The target is an SMI1/KNR4 family protein from Nocardia, possibly a single domain of it.

Target sequence: MSRESADARQDELFRLIWDAMVEAAPPDWLRLDLMYMSVGDATELTLWGAWHEPELRSLDVPEPVELALQELRSTMYKPGEGTWFAARFYLTAPRQEFVIFDFDNDPAFENPIDPSEWRRDIALYPRDPQFVQKWLRELLT

Starting minibinder sequence: MARYVPATLSNGVTLEVPEYDADENGKISDAAVEILIKALRESGDGRMIVLIRDGDSYQEISKETIEKVVEAYEKR

This is the structural model for those sequences.
């Protein structure tokens, strides 16, 4: 079992994000989905909830959440390996907390971002060549 | 108290899942399985970290466990 995942600051950031999702949601939600993508200075952040009705409802994301996500992303950087481009927080009632971090796939930005954002991001969070996927290498050249 | 408990899929396969993903009869919820399937499909060959809350800490769900869950679900 890994010992490095016990960082107290990361635990604080997780708690802040989950608690903010619950606080932002009207009562009796069945599922809350928060989705965050970050590359350079470009970000997309959405929060959706599900109730009895089948359609998802868009919710306002509390402002401290994005700052917490930005810090979390930096804490998860490993030298030469980069950090994740996308995070998905799934909260299933009553309190199942389930999160996915994707390090290597092209994130699904709804609004295409300038290739300079990719170059900026790789300068902040460098990757050795074996961690640079072909699609990313093509964007950087 | 166990952080992971045996849970049975509709096809009879037993997997270890977090206690709160199993219903009162020891079955894994379809919602939890859907999340795992989505995670596996979206990761492709790339690096993915899947964390689930277990008591006071987060535990990483191994890709092997996710693959077993998806395989069992698809056989039903």
């Amino acid at each position: 079992m890994s010992r490095e995942s016990a960082d107290a600051r990361q635990d604080e950031l997780f708690r802040l994000i989950w608690d903010a999702m619950v606080e932002a949601a009207p009562p009796d939600w069945l599922r809350l989905d928060l989705m965050y993508m970050s590359v350079g200075d470009a970000t997309e952040l959405t929060l959706w909830g599900a109730w009895h009705e089948p359609e998802l409802r868009s919710l306002d994301v509390p402002e401290p959440v994005e700052l917490a996500l930005q810090e979390l992303r930096s804490t998860m950087y490993k030298p030469g390996e980069g950090t994740w481009f996308a995070a998905r927080f799934y909260l299933t009632a009553p309190r199942q907390e389930f999160v996915i971090f994707d390090f290597d796939n092209d994130p699904a930005f709804e609004n295409p971002i300038d290739p300079s954002e990719w170059r900026r991001d790789i300068a902040l969070y460098p990757r050795d060549p074996q961690f640079v996927q072909k699609w990313l290498r093509e964007l950087l050249t | 108290m166990a952080r992971y408990v045996p849970a049975t899929l509709s096809n009879g396969v037993t997997l270890e899942v977090p206690e709160y993903d199993a219903d009162e009869n020891g079955k894994i919820s379809d919602a939890a399985v859907e999340i795992l399937i989505k995670a596996l499909r979206e990761s492709g060959d790339g690096r993915m970290i899947v964390l689930i809350r277990d008591g006071d800490s987060y535990q990483e769900i191994s890709k092997e466990t996710i693959e077993k869950v998806v395989e069992a679900y698809e056989k039903r």

All structures and binding outcomes described here were predicted by computation, and none was measured.

The first design, I61->A, underperformed the starting binder in silico. I61, in a binder loop, had only grazed the target's F98, yet with alanine the complex could not be modelled reliably. So slight a contact does not explain the loss, and the isoleucine may have been supporting the binder's own fold.

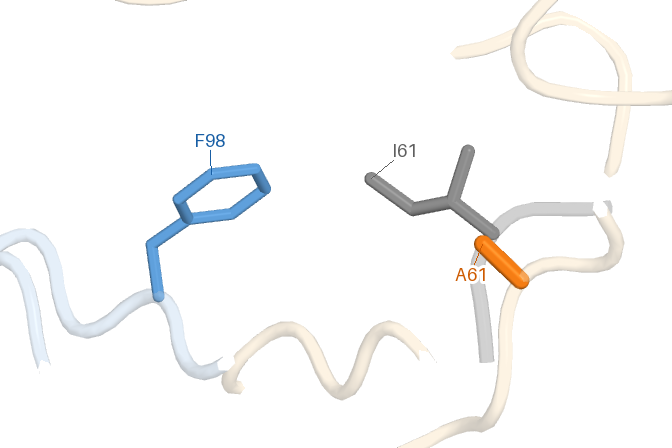
I61->A beside target F98, with the old side chain in gray, the new one in orange and target residues in blue. These views use one predicted model apiece and draw its polar contacts as dashes; the text follows the consensus of the predictions, so the two can differ.

Y58->V was predicted to diminish binding. From the binder's fourth strand, the tyrosine had rested against target F14 and hydrogen-bonded to target W18 and E97. Valine made no lasting contact, presumably because it has neither the ring's reach nor its hydroxyl.

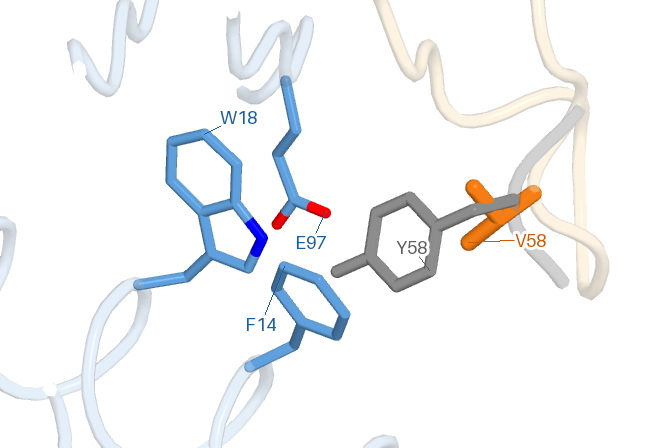
Y58->V with target F14, W18 and E97.

With R47->I, predicted affinity decreased sharply. This binder loop arginine had formed a salt bridge with the target's D104, hydrogen-bonded to the backbone of E81 and lain against F103 and F131, while its own backbone bonded to F103 and D104. The isoleucine design had no dependable pose. A short, branched hydrocarbon probably could not replace a side chain that combined a long nonpolar stem with a charged tip.

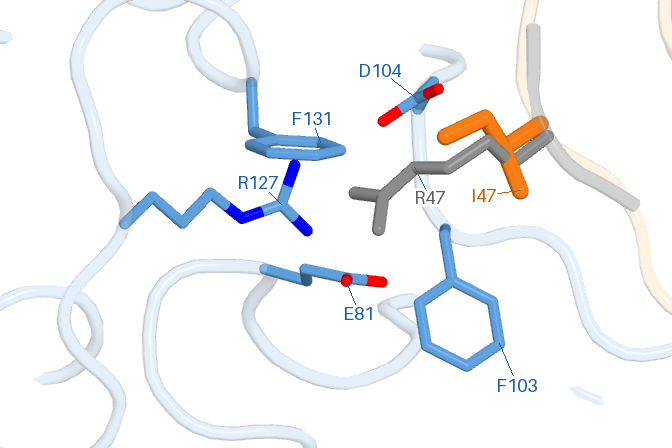
R47->I among target E81, F103, D104, R127 and F131.

K38->A left predicted binding about the same. The lysine, on the binder's first helix, had sat near the target's R88, another positive charge, and alanine made no persistent contact. Removing that possible repulsion brought no evident benefit, so the starting binder remained the baseline.

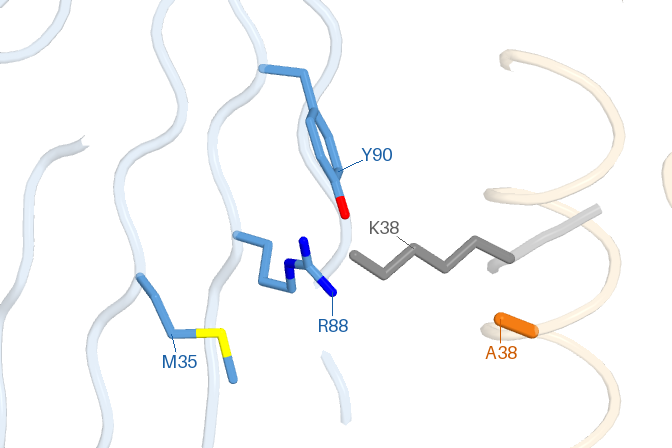
K38->A near target M35, R88 and Y90.

I52->R performed on a par with the baseline in silico. In the binder's third strand, isoleucine had touched target Q96 and F98, and arginine kept only F98. Elsewhere, binder A32 met F98 and binder E34 paired with target R31, while binder L36 and V50 lost touch with F98. These shifts may have cancelled out, and the edit was not kept.

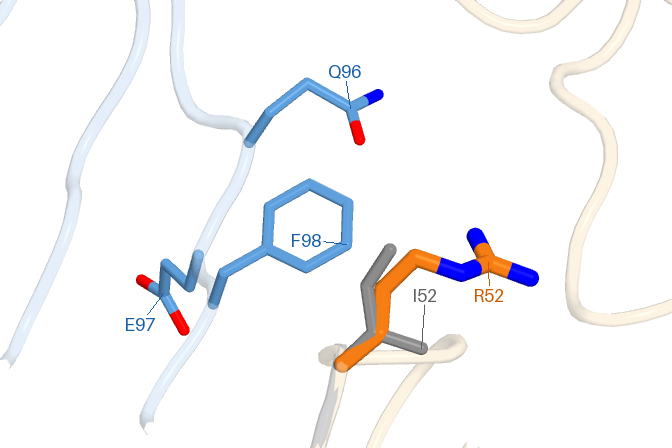
I52->R next to target Q96, E97 and F98.

L51->Y was predicted to boost binding. Leucine, in the binder's third strand, had nestled against target F14 and V99 and shared a backbone hydrogen bond with V99. Tyrosine preserved all of this, reached target F101 and hydrogen-bonded to Q10, suggesting that the site suits an aromatic ring with a polar tip.

Nearby, binder D56 gained a backbone hydrogen bond to target R15, and binder Y58 settled against D11 and R15 while losing its bond to W18. Binder I49 lost its side-chain contact with F101, as did V50 with F98. This design became the baseline.

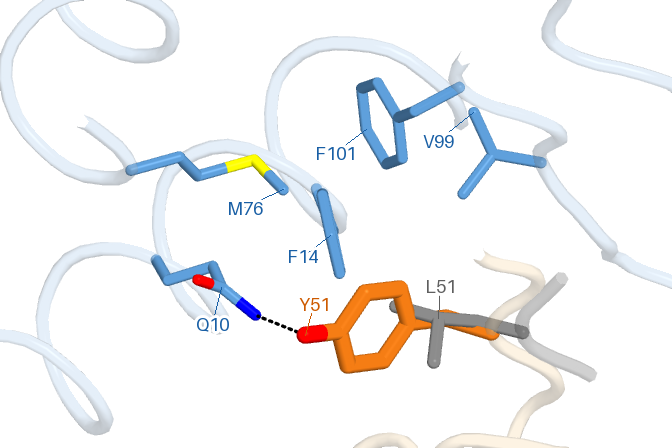
L51->Y among target Q10, F14, M76, V99 and F101.

Predicted affinity decreased with G46->K. The binder's loop glycine had only brushed target D104 and Q133, whereas lysine lay against both and hydrogen-bonded to N105. However, the backbone bonds from binder S43 to target N105 and from binder R47 to target F103 disappeared, as did the contact of binder Y51 with V99. Glycine may allow a loop shape that is worth more than the added contacts.

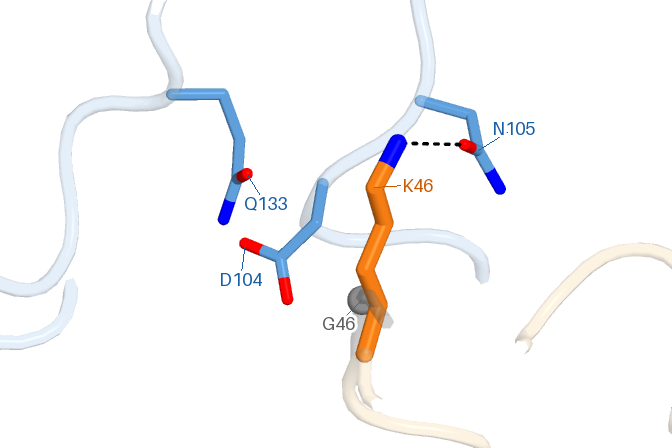
G46->K with target D104, N105 and Q133.

A39->K underperformed in silico. Both residues touched target I100 from the binder's first helix, and the only contact lost was between binder Y58 and target R15. The contacts say little about the cause, though a long, charged side chain may fit poorly against nonpolar I100 with the target's R88 nearby.

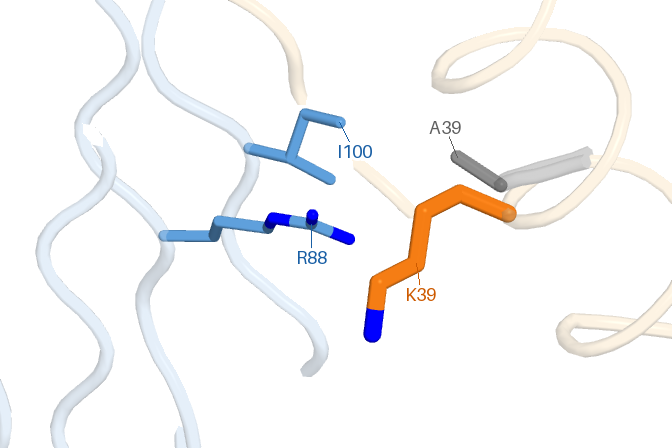
A39->K beside target R88 and I100.

E42->S made no appreciable difference to predicted affinity. This residue of the binder's first helix hydrogen-bonded to target N105 through its backbone, which serine did equally. The glutamate's salt bridge to target R88, present in the starting complex, was already absent in the baseline, so it appeared dispensable.

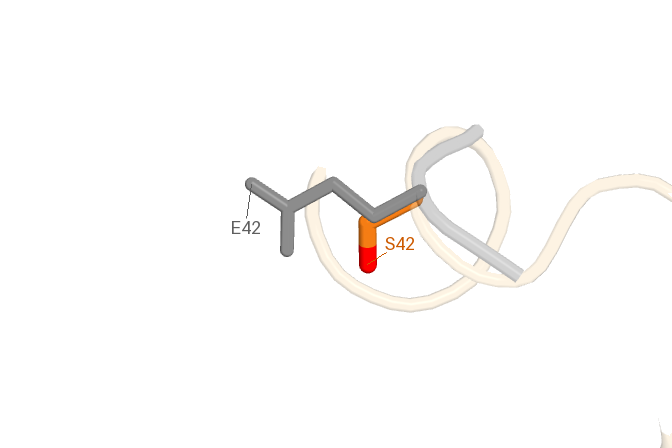
E42->S, with no target residue close enough to be drawn.

For Q59->R, predicted binding was essentially unchanged. Neither side chain engaged the target consistently from this position in the binder's fourth strand. A contact appeared between binder A32 and target F98 without an evident gain, and the baseline still carried only L51->Y.

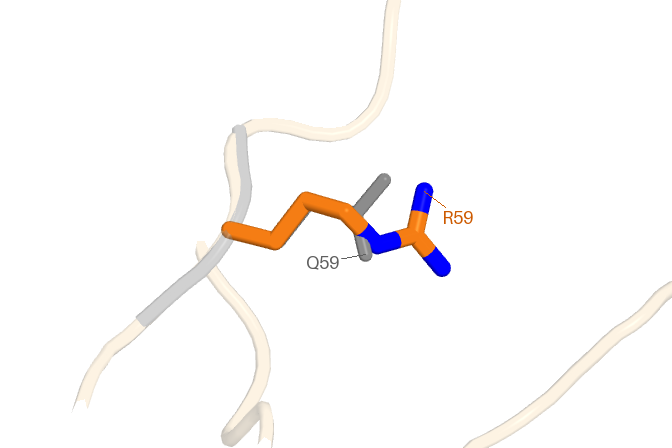
Q59->R, with no target residue near enough to show.

I49->W was predicted to diminish binding greatly. Isoleucine, in the binder's third strand, had touched target F103 and shared a backbone hydrogen bond with F101. Tryptophan kept these and also pressed against target M76, K78 and F101, but farther along the strand, binder R53 lost its backbone bond to target E97. The bulky, rigid ring may have pried the paired strands apart, in which case its extra contacts came at a high price.

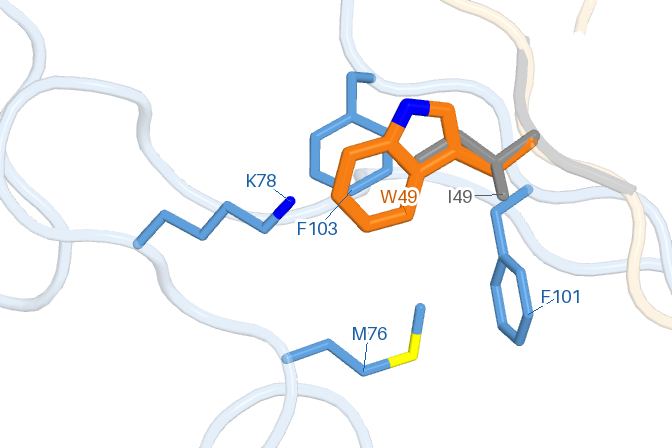
I49->W among target M76, K78, F101 and F103.

The design with R47->K underperformed the baseline in silico. Lysine retained the binder loop's backbone bonds to target F103 and D104 and its contact with the F103 side chain. It formed a salt bridge with E81, close to the target's positive K78, but gave up the D104 salt bridge, the bond to the E81 backbone and the contact with F131. Taken with the larger loss for isoleucine, this suggested that positive charge helps here and that arginine's broad, flat tip adds more.

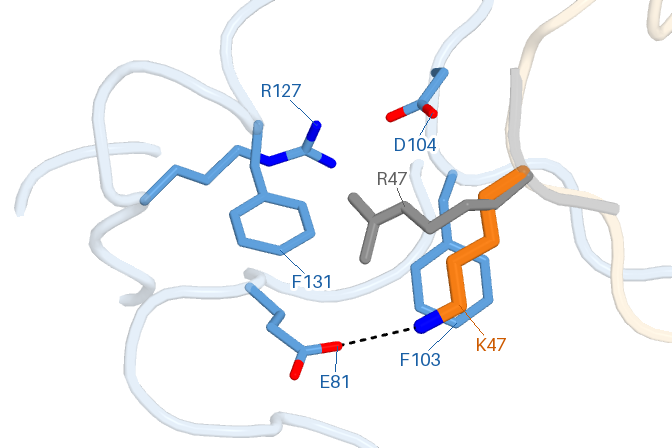
R47->K with target E81, F103, D104, R127 and F131.

M48->A brought a large decrease in predicted affinity. Methionine, in the binder's third strand, had lain against target I100, while alanine only skimmed F101. A new salt bridge between binder R47 and target E81 did not compensate. Removing the long nonpolar side chain probably left a gap at the interface or within the binder itself.

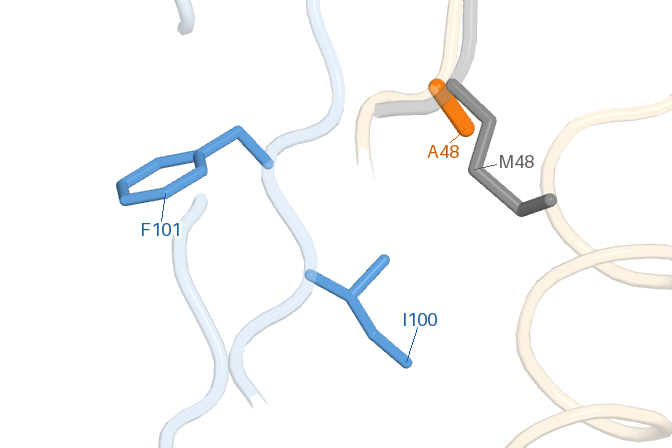
M48->A next to target I100 and F101.

Y51->R fell far short of the baseline in silico. Arginine in this binder strand position still hydrogen-bonded to target Q10, touched F14 and F101 and held the backbone bond to V99, but it lost side-chain contact with V99. Binder D56 and Y58 both let go of target R15, although Y58 regained its bond to W18. Since uncharged leucine had served without reaching Q10, the likely problem was placing a charge in a largely nonpolar site.

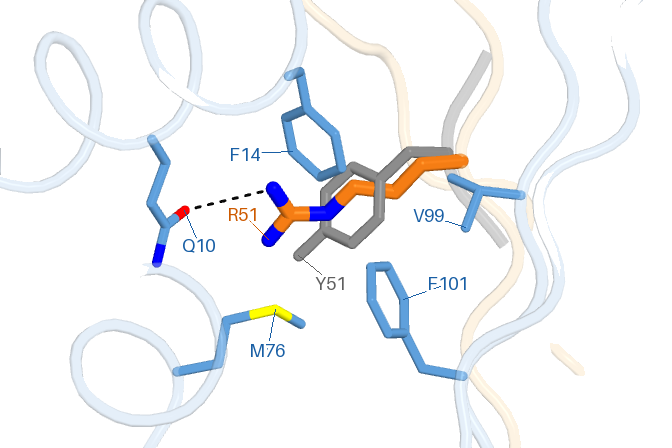
Y51->R among target Q10, F14, M76, V99 and F101.

With I49->K, predicted affinity held roughly steady. Lysine kept the binder strand's backbone bond to target F101 and lay along F101 and F103, despite approaching the like-charged K78. Binder Y51 also picked up packing against target Q10 and M76. A slender, flexible chain apparently fitted where tryptophan had not, but it offered no advantage and isoleucine stayed.

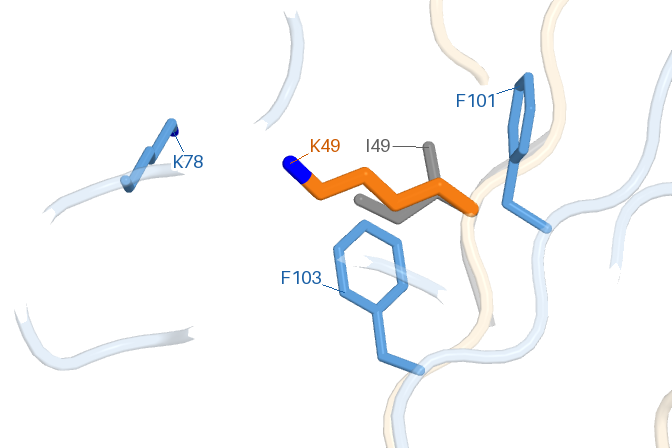
I49->K beside target K78, F101 and F103.

I35->H was predicted to diminish binding. From the binder's first helix, isoleucine had rested on target Y90 and F98. Histidine touched these and target R31, and it hydrogen-bonded to D33 and T92. The helix seemed to shift, since binder A39 moved from target I100 to Y90 and binder L40 took over the I100 contact. The new polar bonds may not have repaid that displacement or the burial of a polar ring against an aromatic surface.

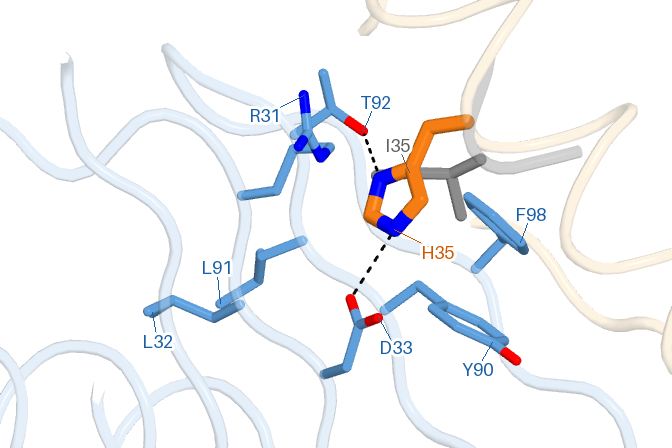
I35->H, with the old binder laid onto the new pose, near target R31, D33, Y90, T92 and F98.

With D21->L, predicted affinity increased substantially. The aspartate, in a binder loop, had made only glancing contact with target Q96, whereas leucine settled against F98. Binder A32 and I61 also closed on F98, and binder R47 gained a salt bridge to target E81. Replacing a charge with a nonpolar side chain probably completed a hydrophobic cluster around the F98 ring. The design became the baseline, now carrying L51->Y + D21->L.

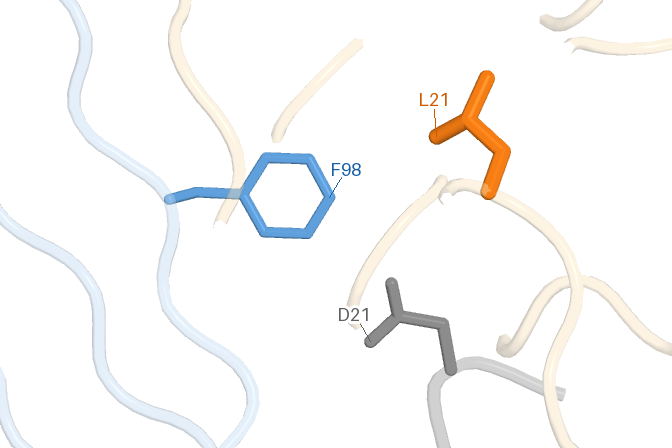
D21->L beside target F98, with the old binder laid onto the new pose.

I35->V matched the baseline fairly closely in silico. Valine made the same contacts from the binder's first helix as isoleucine, with target Y90, F98 and I100. In light of the histidine result, nonpolar character seemed to matter more here than exact size. The edit was not carried forward.

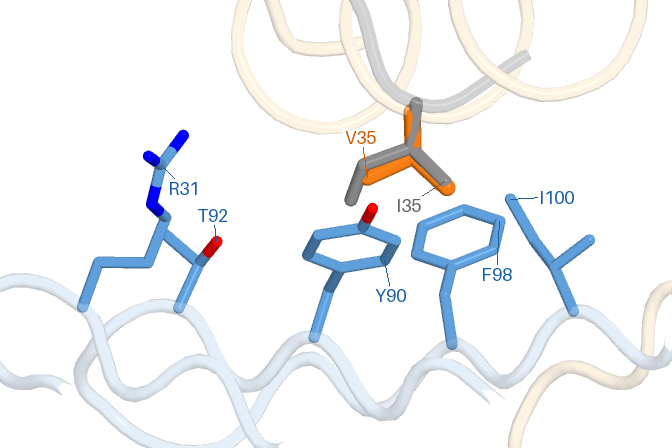
I35->V among target R31, Y90, T92, F98 and I100.

E34->K had little effect on predicted binding. The glutamate, on the binder's first helix, had formed a salt bridge with target R31, and lysine found no stable partner. That even a charge reversal was tolerated suggested the pair contributed little, perhaps because it was exposed to water. The baseline was retained.

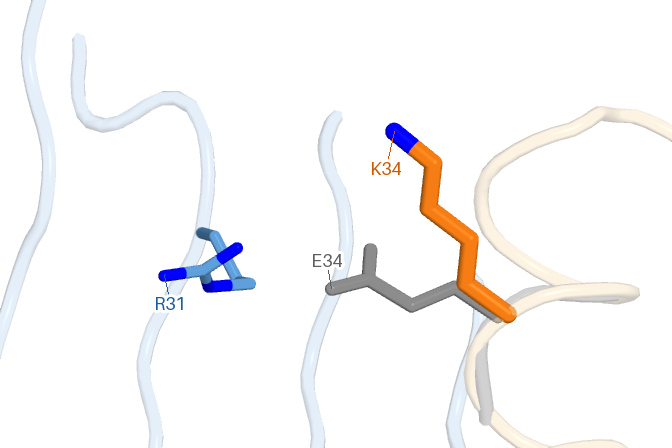
E34->K near target R31.

The best design overall was L51->Y + D21->L. It far outperformed the starting binder in silico, and its interface was predicted with confidence.

Final sequence: MARYVPATLSNGVTLEVPEYLADENGKISDAAVEILIKALRESGDGRMIVYIRDGDSYQEISKETIEKVVEAYEKR

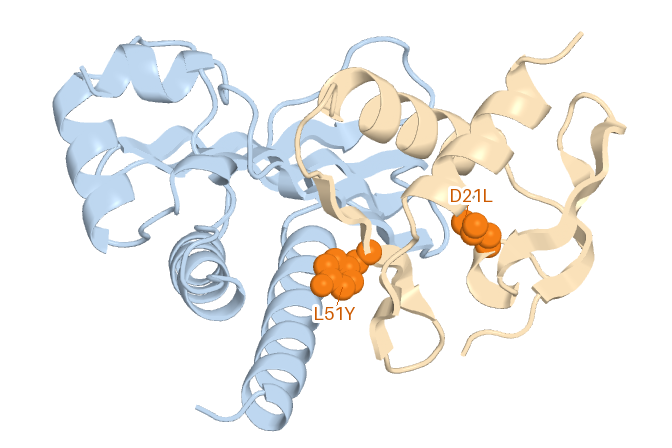
The whole final complex, with the target in pale blue, the binder in pale orange and the side chains that differ from the start as orange spheres.

The predictions favored a binder that paired its third strand with the target's, through backbone bonds from binder R47, I49, Y51 and R53 to target F103, F101, V99 and E97. Around that pairing, they favored nonpolar cover for target Y90, F98 and I100. Leucine at binder position 21 gave the largest predicted gain, isoleucine or valine served at 35, and alanine was preferable to lysine at 39. Binder M48 and I61 both did better than alanine, although M48 was not among the final model's contacts and may act partly through the fold.

Toward target F14, the predictions favored tyrosine at binder positions 51 and 58, with rings against the nonpolar surface and hydrogen bonds to Q10 and E97. At target E81, F103 and D104, they favored arginine at binder position 47, preceded by glycine. Binder positions 34, 38, 42, 52 and 59 tolerated the substitutions tried, and position 49 accepted lysine.

The changes to avoid, by these predictions, were a positive charge at binder position 39 or 51, a polar ring at 35, a bulky ring at 49, lysine at 46, and trimming or replacing the anchors at 47, 48, 58 and 61. Added contacts were no guarantee of better predicted binding, particularly when backbone hydrogen bonds were lost in exchange.